Q: What are the two sequences?

A: The target, a bacterial YfcL family protein: MQIERAENLLQWLLSEEDCENDDRRFYCSYLIAHTSLAMSDSVSDSNFFSTMAQSLLETLDKDKLSDQDKTGINSLWLEACDL

The starting nanobody: EVQLQASGGGLVQAGGSLRLSCAASGRTSRIKVMAWFRQAPGKEREFVTAISWSDGSTSYTDSVKGRFTISRDNAKNTVYLEMNSLKPEDTAVYYCATAVHIRGGNVDALHQYAYWGQGTQVTVSS

This is the structural model for those sequences.
Amino acid sequence: MQIERAENLLQWLLSEEDCENDDRRFYCSYLIAHTSLAMSDSVSDSNFFSTMAQSLLETLDKDKLSDQDKTGINSLWLEACDL
Amino acid sequence: EVQLQASGGGLVQAGGSLRLSCAASGRTSRIKVMAWFRQAPGKEREFVTAISWSDGSTSYTDSVKGRFTISRDNAKNTVYLEMNSLKPEDTAVYYCATAVHIRGGNVDALHQYAYWGQGTQVTVSS
């Protein structure tokens, strides 16, 4: 179980995506995409979390998201890291 | 959750045609966009085409415009990719993907697609 935290994070995000708030659903969907790709490339939880952090740093600017969306995604990522 | 099943790949000679299918199941009512990406050996996964679920508008990467057509069948929750005038450089694993939200107008952004199929191999011989 070398990526158990990553698997728990994915399951938590899938559950949280089932909510009424449109913004939070988008933030969850965005992190699910990153998580799925990072898990396929990772051999350990440490490697997974490093990959996620770098991927988010790069893509939040590239995707030209609003400041509100960037803040929301980062806030959700901090929640996810406390799992 | 949305599950995607891609099919229809195969071996074809240059100039030939193929039709790919991608069937969605699960929470399909939340789908906003379905897209095809492809990945050739040794290369990064790249955007091919997308179709909006609400209004049917389409987007294509330049290298496939005029040759590929994306379409949908809402009753079957399925998208199709008609590939004509195939070239050896179209050889790749083709992945369908779905987004439940797209923001910033970025239908070609890989990381806005939360759900992916397993892919189907398309091989175009010269």
């Amino acid at each position: 179980m070398q990526i158990e935290r990553a698997e728990n994070l994915l399951q938590w995000l899938l559950s949280e995506e089932d909510c009424e708030n449109d913004d939070r659903r988008f933030y969850c969907s965005y992190l699910i995409a990153h998580t799925s790709l990072a898990m396929s490339d990772s051999v350990s939880d440490s490697n997974f979390f490093s990959t996620m952090a770098q991927s988010l740093l790069e893509t939040l600017d590239k995707d030209k998201l609003s400041d509100q969306d960037k803040t929301g995604i980062n806030s959700l990522w901090l929640e996810a890291c406390d799992l | 959750e949305v599950q995607l099943q891609a099919s229809g790949g195969g071996l074809v000679q240059a100039g030939g045609s193929l039709r790919l299918s991608c069937a969605a199941s699960g929470r399909t009512s939340r789908i906003k966009v379905m897209a095809w990406f492809r990945q050739a050996p040794g290369k990064e996964r790249e955007f091919v085409t997308a179709i909006s679920w609400s209004d049917g508008s389409t987007s294509y990467t330049d290298s496939v415009k005029g040759r590929f057509t994306i379409s949908r069948d809402n009753a079957k929750n399925t998208v199709y990719l008609e590939m004509n005038s195939l070239k050896p450089e179209d050889t790749a694993v083709y992945y369908c993907a779905t987004a439940v939200h797209i923001r910033g107008g970025n239908v070609d952004a890989l990381h806005q697609y939360a759900y992916w199929g397993q892919g189907t191999q398309v091989t175009v011989s010269s």

Q: Where is the site?

A: It is mostly helical, with acidic target residues (E17, D18, D23, D63, D69) and nonpolar or aromatic ones (L14, F26, Y30, I32, L37). The binder meets it mainly through CDR3, with help from CDR1. Numbering is sequential along each chain, and all edits are to the binder. Structures and effects on binding are a model's predictions, plausible but unmeasured. The baseline is the best design so far.

Q: What does D55S+G104A+H111L do?

A: Binder D55, in CDR2, has no lasting contact; in CDR3, G104 grazes target D63 and K64, and H111 rests on target H34 and L37. Predicted affinity falls sharply. No reliable pose emerges, so no single edit can be blamed.

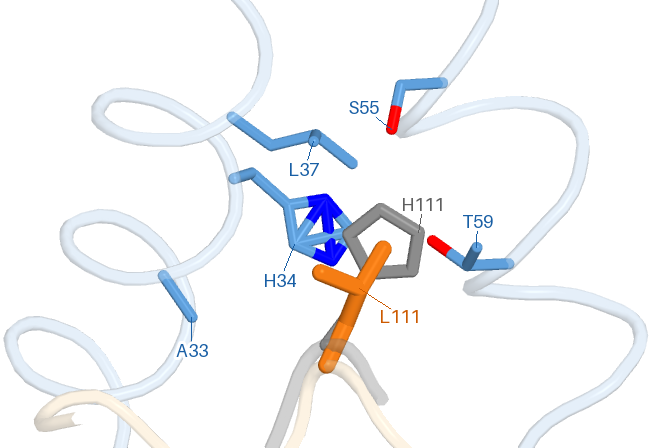
H111L near target H34 and L37, with the old side chain gray, the new one orange and target residues blue. Only one of the repeated predictions is pictured each time, with dashes for its possible hydrogen bonds; the discussion ignores those that don't recur across predictions.

Q: And Q112E+A114I+Y115S?

A: In CDR3, Q112 lies against target Y30, A114 against target S29 and I32, and Y115 against target L14 while hydrogen-bonding to E17. The mutant is predicted to be strongly deleterious. Its placement is uncertain, but serine probably cannot match tyrosine's reach, and glutamate may suit an acidic surface poorly.

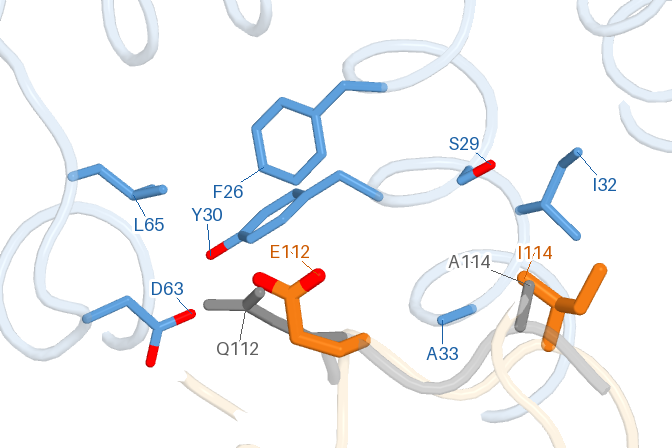
A114I and Q112E near target S29, Y30 and I32.

Q: What about V100F+N106Y+H111P?

A: V100 brushes target E17 and S29, N106 hydrogen-bonds to the backbone of target D63, and H111 covers target H34 and L37. Predicted affinity drops steeply, leaving no dependable pose. Proline may distort CDR3, or the new rings may crowd it.

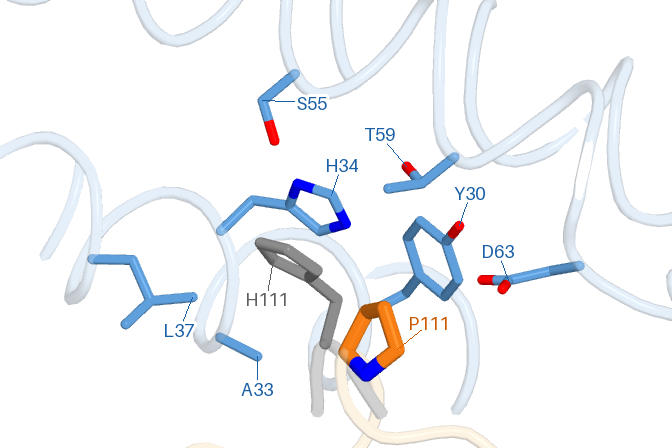
H111P near target H34 and L37.

Q: How does H101Y+G105L+Q112F fare?

A: H101 touches target R25 and F26, G105 has no steady partner, and Q112 meets target Y30. The mutant is predicted to be neutral. Y101 lies on target F26, S29 and Y30, F112 reaches target D63, and L105 stays free. Binder H111 gains a hydrogen bond to D63 but leaves target L37, and binder N106 releases D63, so gains and losses may cancel.

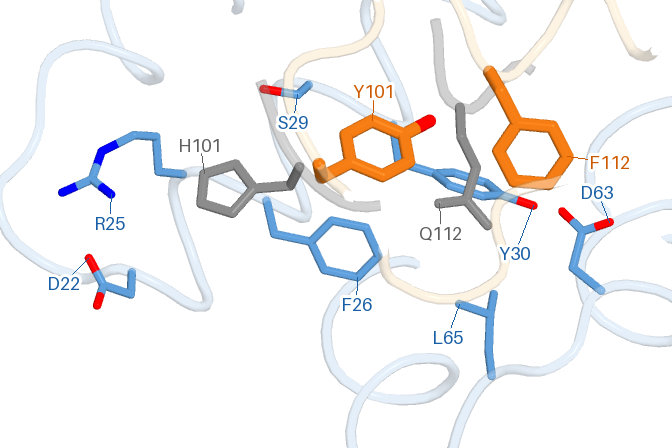
H101Y and Q112F near target F26, S29, Y30 and D63.

Q: What happens with G104S+N106D+Y113G?

A: G104 skims target D63 and K64, N106 bonds to the D63 backbone, and Y113 just reaches target A33. This is predicted to be very harmful. No convincing complex forms; perhaps losing the Y113 ring removes support for CDR3 itself.

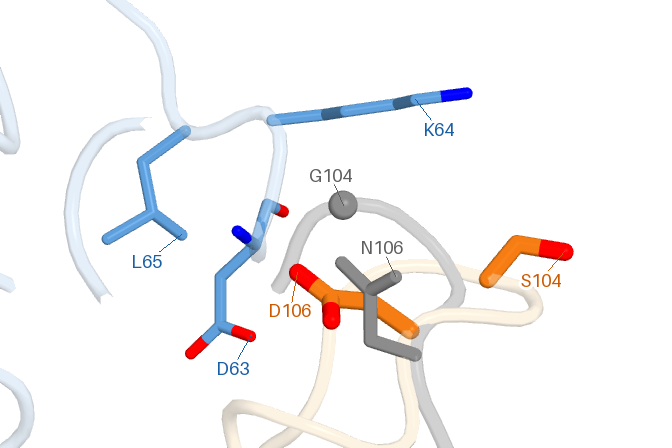
N106D and G104S near target D63 and K64.

Q: And R103M+A109R+A114L?

A: R103 forms salt bridges with target D23 and D69 and leans on F26. A109 grazes target D63, and A114 touches target S29 and I32. Predicted affinity is about unchanged. The pose differs, however: M103 sits on target A33, H34 and L37, L114 on target R25 and F26, and R109 finds no partner. New nonpolar packing may offset the lost salt bridges.

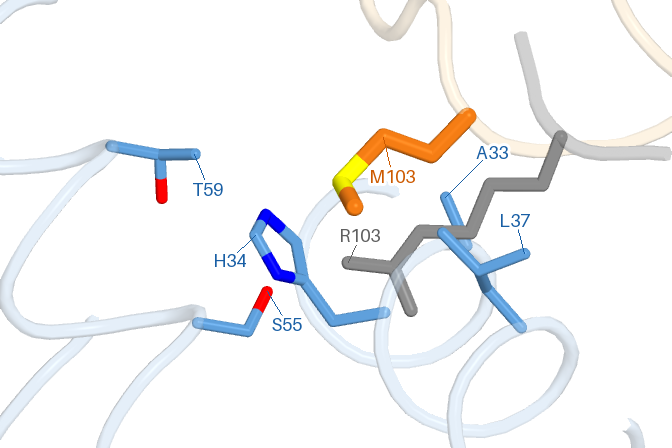
R103M near target A33, H34 and L37.

Q: What does R30S+I102G+G104L do?

A: Binder R30, in CDR1, pairs with target D18 and hydrogen-bonds to the E17 backbone, though close to the like-charged target R25. I102 has no steady contact, and G104 skims target D63 and K64. Predicted affinity decreases. None of the new residues engages, binder H101 leaves target R25, and N106 leaves target D63. Losing the arginine's polar contacts plausibly contributes.

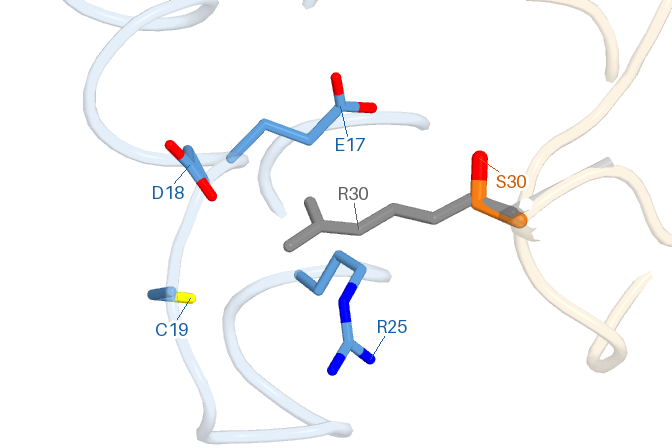
R30S near target E17, D18 and R25.

Q: How about R27K+S52E+H111L?

A: R27, in CDR1, forms a salt bridge with target D18; S52, in CDR2, has no regular partner; H111 lies on target H34 and L37. Predicted affinity rises, and this becomes the baseline. K27 keeps the bridge, E52 stays free, and binder R103 gains a hydrogen bond to the backbone of target D22. L111 covers the same patch as histidine and may suit nonpolar L37 better, although H111L also appeared in the first mutant, so context matters.

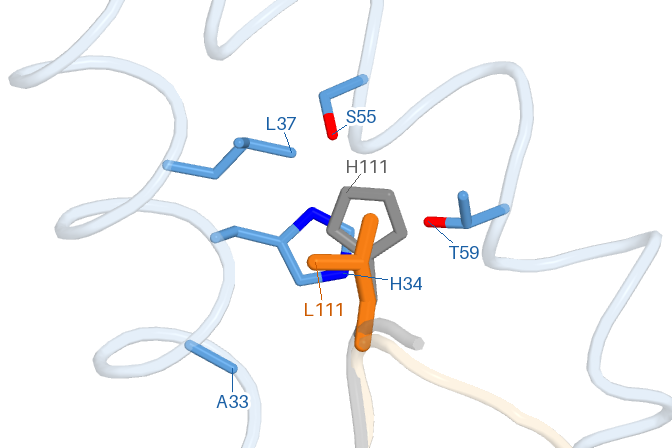
H111L near target H34 and L37.

Q: And G104A+N106D+Q112F?

A: G104 grazes target D63 and K64, N106 bonds to the D63 backbone, and Q112 now touches target F26 and Y30. The set is predicted to be beneficial and joins the baseline. A104 nestles against target F26 and L65, while D106 and F112 make no steady contact. Binder A114 trades target S29 for A33, and R103 loses its bond to target D22. Alanine's methyl may fill a small nonpolar gap, though no edit is isolated.

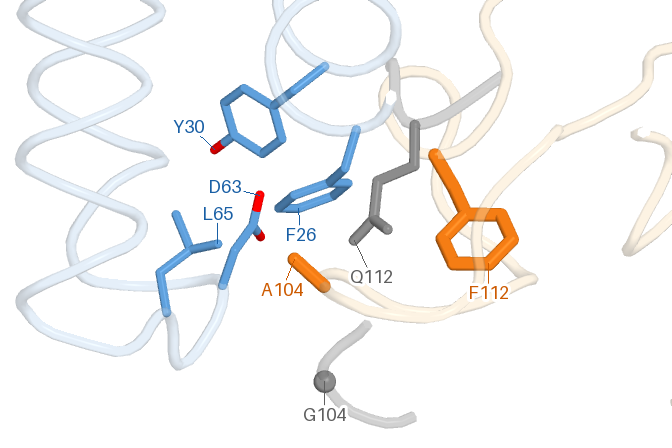
G104A and Q112F near target F26, Y30 and L65.

Q: What about H101L+A114I+Y115D?

A: H101 rests on target F26, A114 on target I32 and A33, and Y115 on target L14, bonding to E17. Predicted affinity falls a long way, with no trustworthy pose. Aspartate would remove the ring and put negative charge near target E17, a likely cost.

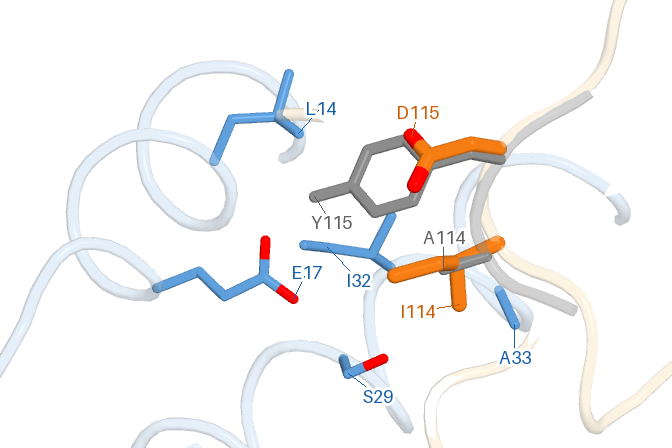
A114I and Y115D near target L14, E17, I32 and A33.

Q: How does K27R+G105E+L111H fare?

A: K27 pairs with target D18, G105 brushes target D63, and L111 covers target H34 and L37. The mutant is predicted to be highly deleterious. It has no settled pose. It reverses two accepted edits and adds a glutamate that target D63 may repel.

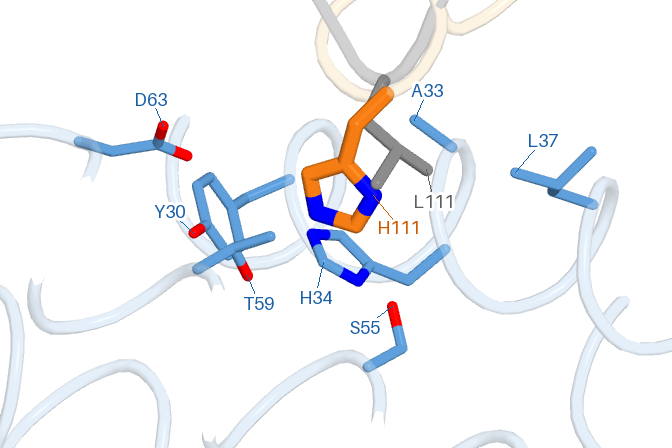
L111H near target H34 and L37.

Q: And R103G+G105D+L111N?

A: R103 bridges target D23 and D69 and touches F26, G105 skims target D63, and L111 lies on target H34 and L37. Predicted affinity decreases greatly. The model cannot place the binder reliably, perhaps because salt bridges and nonpolar packing go together, with nothing to compensate.

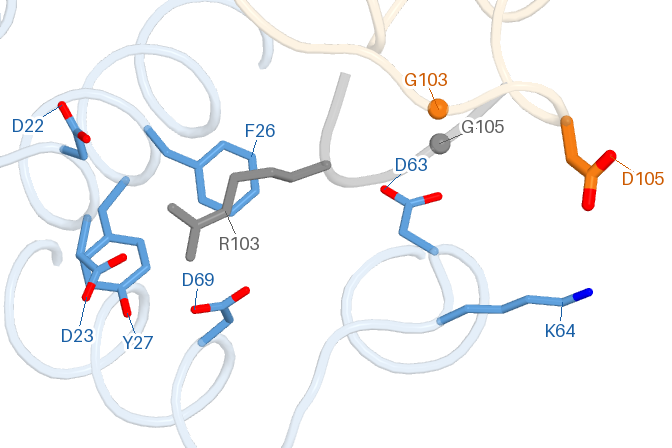
R103G and G105D near target D23, F26, D63 and D69.

Q: What does A104F+G105E+L111A do?

A: A104 sits against target F26 and L65, G105 near target D63, and L111 on target H34 and L37. This is predicted to be severely harmful. No clear pose results. Phenylalanine may overfill its gap, glutamate may repel D63, and alanine may fall short of L37.

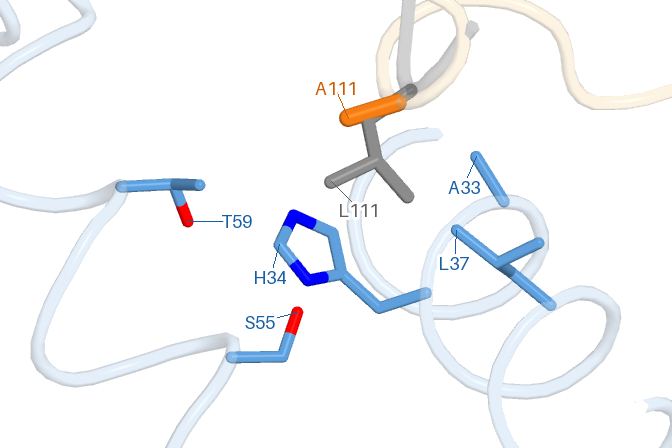
L111A near target H34 and L37.

Q: What about K27R+A104G+L111H?

A: K27 pairs with target D18, A104 touches target F26 and L65, and L111 covers target H34 and L37. Predicted affinity falls markedly. R27 keeps the salt bridge, but G104 loses contact, and H111 shifts onto target Y30, A33 and H34, off L37. Despite new contacts elsewhere, the lost nonpolar packing seems the likeliest cause.

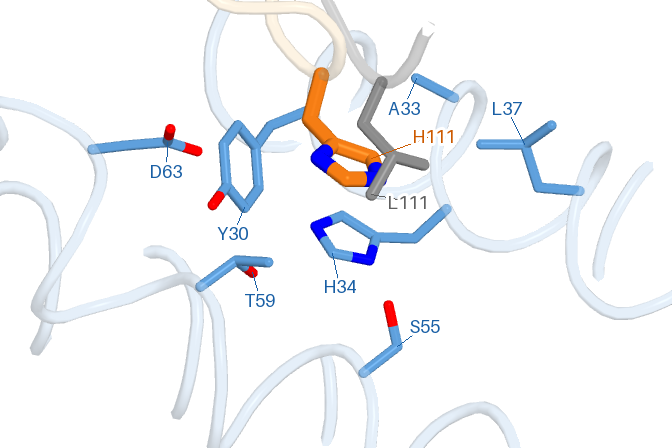
L111H near target Y30, A33, H34 and L37.

Q: And G105Y+L111Y+Y115E?

A: G105 grazes target D63, L111 rests on target H34 and L37, and Y115 meets target L14 and E17. The mutant is predicted to be strongly deleterious. Y105 finds no partner, while Y111 keeps the patch and adds target S55 and T59. E115 loses the tyrosine's contacts and sits near target E17, and binder D106 approaches target D63, so repulsion probably contributes.

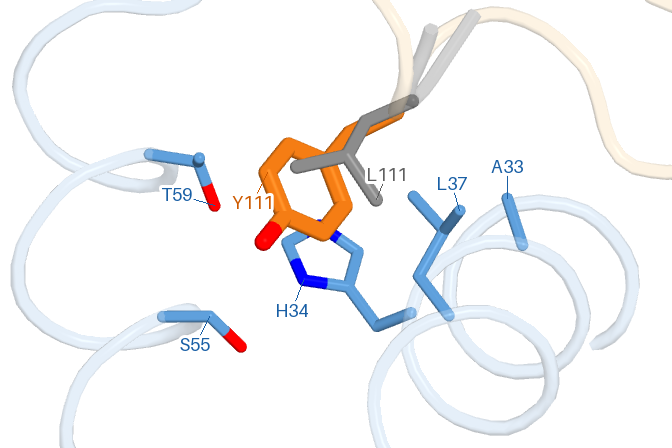
L111Y near target H34, L37, S55 and T59.

Q: How about V100Q+A104G+L111Y?

A: V100 brushes target E17 and S29, A104 touches target F26 and L65, and L111 covers target H34 and L37. This is predicted to be harmless, with no clear gain. Q100 and G104 make only glancing contact, while Y111 spreads over target Y30, A33, H34, L37 and T59, perhaps offsetting the lost methyl. Tyrosine at 111 thus seems tolerable, which shifts suspicion in the previous mutant toward its other edits.

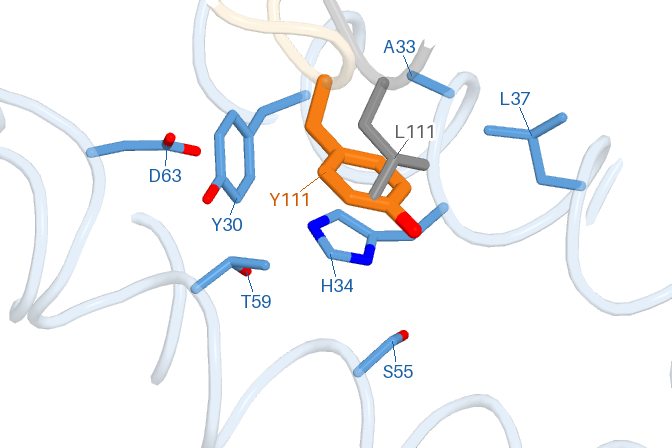
L111Y near target Y30, A33, H34, L37 and T59.

Q: What happens with V33A+V100Q+A109S?

A: Binder V33, in CDR1, and A109 have no steady contact, and V100 skims target E17 and S29. Predicted affinity increases, giving a new baseline. The replacements are just as peripheral, and binder R30 loses its bond to the backbone of target E17. The contacts do not explain the gain.

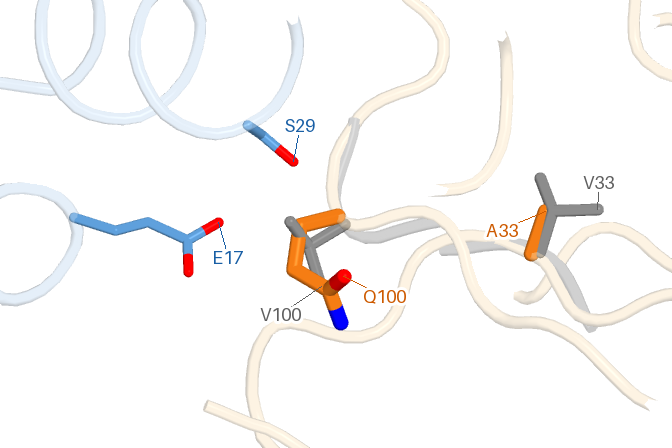
V100Q and V33A, with target E17 and S29.

Q: And R30L+G105R+Y115N?

A: Binder R30 now lies against target R25 despite their like charges, G105 makes a backbone-to-backbone hydrogen bond with target D63, and Y115 meets target L14 and E17. Predicted affinity drops heavily, and the pose is uncertain. Losing the tyrosine is again suspect, and arginine at 105 may disturb a backbone shape that glycine allows.

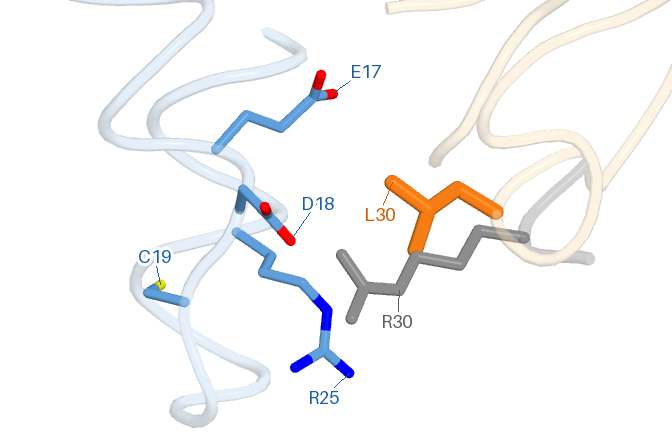
R30L near target E17, D18 and R25.

Q: What does K27R+R30I+R103E do?

A: K27 pairs with target D18, R30 touches target R25, and R103 bridges target D23 and D69 beside F26. The mutant is predicted to be very harmful. No credible pose remains; reversing the charge at 103 probably turns attraction into repulsion.

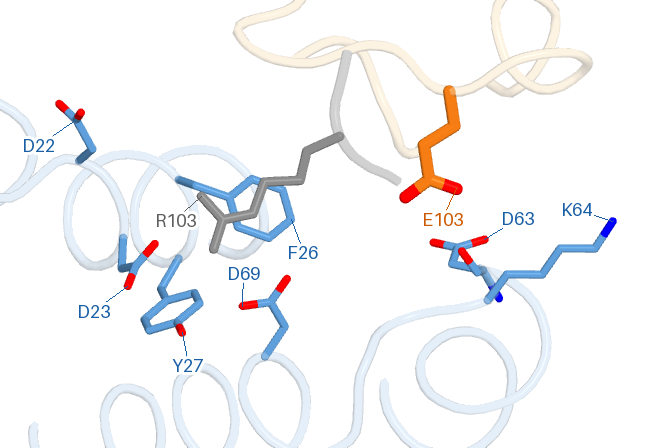
R103E near target D23, F26 and D69.

Q: Which design is best overall?

A: The one carrying R27K+V33A+S52E+V100Q+G104A+N106D+A109S+H111L+Q112F. Its interface is confidently modelled, and its predicted affinity is far above the starting design's.

Its sequence: EVQLQASGGGLVQAGGSLRLSCAASGKTSRIKAMAWFRQAPGKEREFVTAIEWSDGSTSYTDSVKGRFTISRDNAKNTVYLEMNSLKPEDTAVYYCATAQHIRAGDVDSLLFYAYWGQGTQVTVSS

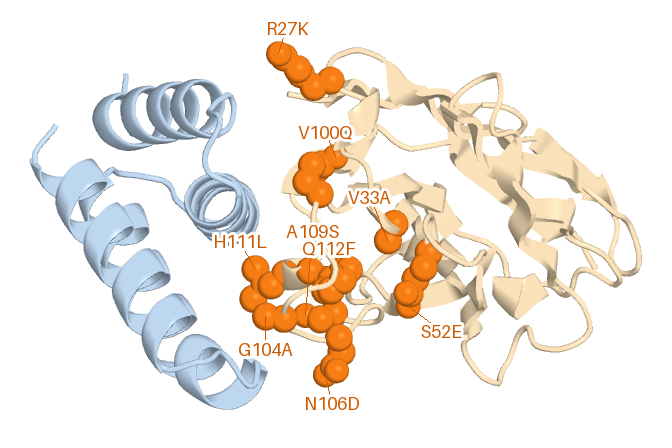
The final complex, with the target pale blue, the binder pale orange and side chains that differ from the start as orange spheres.

Q: What does this target want from a binder?

A: The predictions favor positive charges facing its acids: binder K27 at target D18, and R103 at target D23 and D69. They favor nonpolar packing between these, with binder H101 and a small A104 at target F26, A114 at target I32 and A33, and leucine, or possibly tyrosine, at 111 over target H34 and L37. Binder Y115 supplies a ring for target L14 and a hydrogen bond for E17, while G105 offers its backbone to target D63.

They disfavor acidic residues at binder positions 103, 105 and 115, bulk at 104, and small or polar replacements for L111. Every mutant lacking binder Y115 or R30 also has lower predicted affinity. Since edits always come in groups, each of these preferences remains an inference.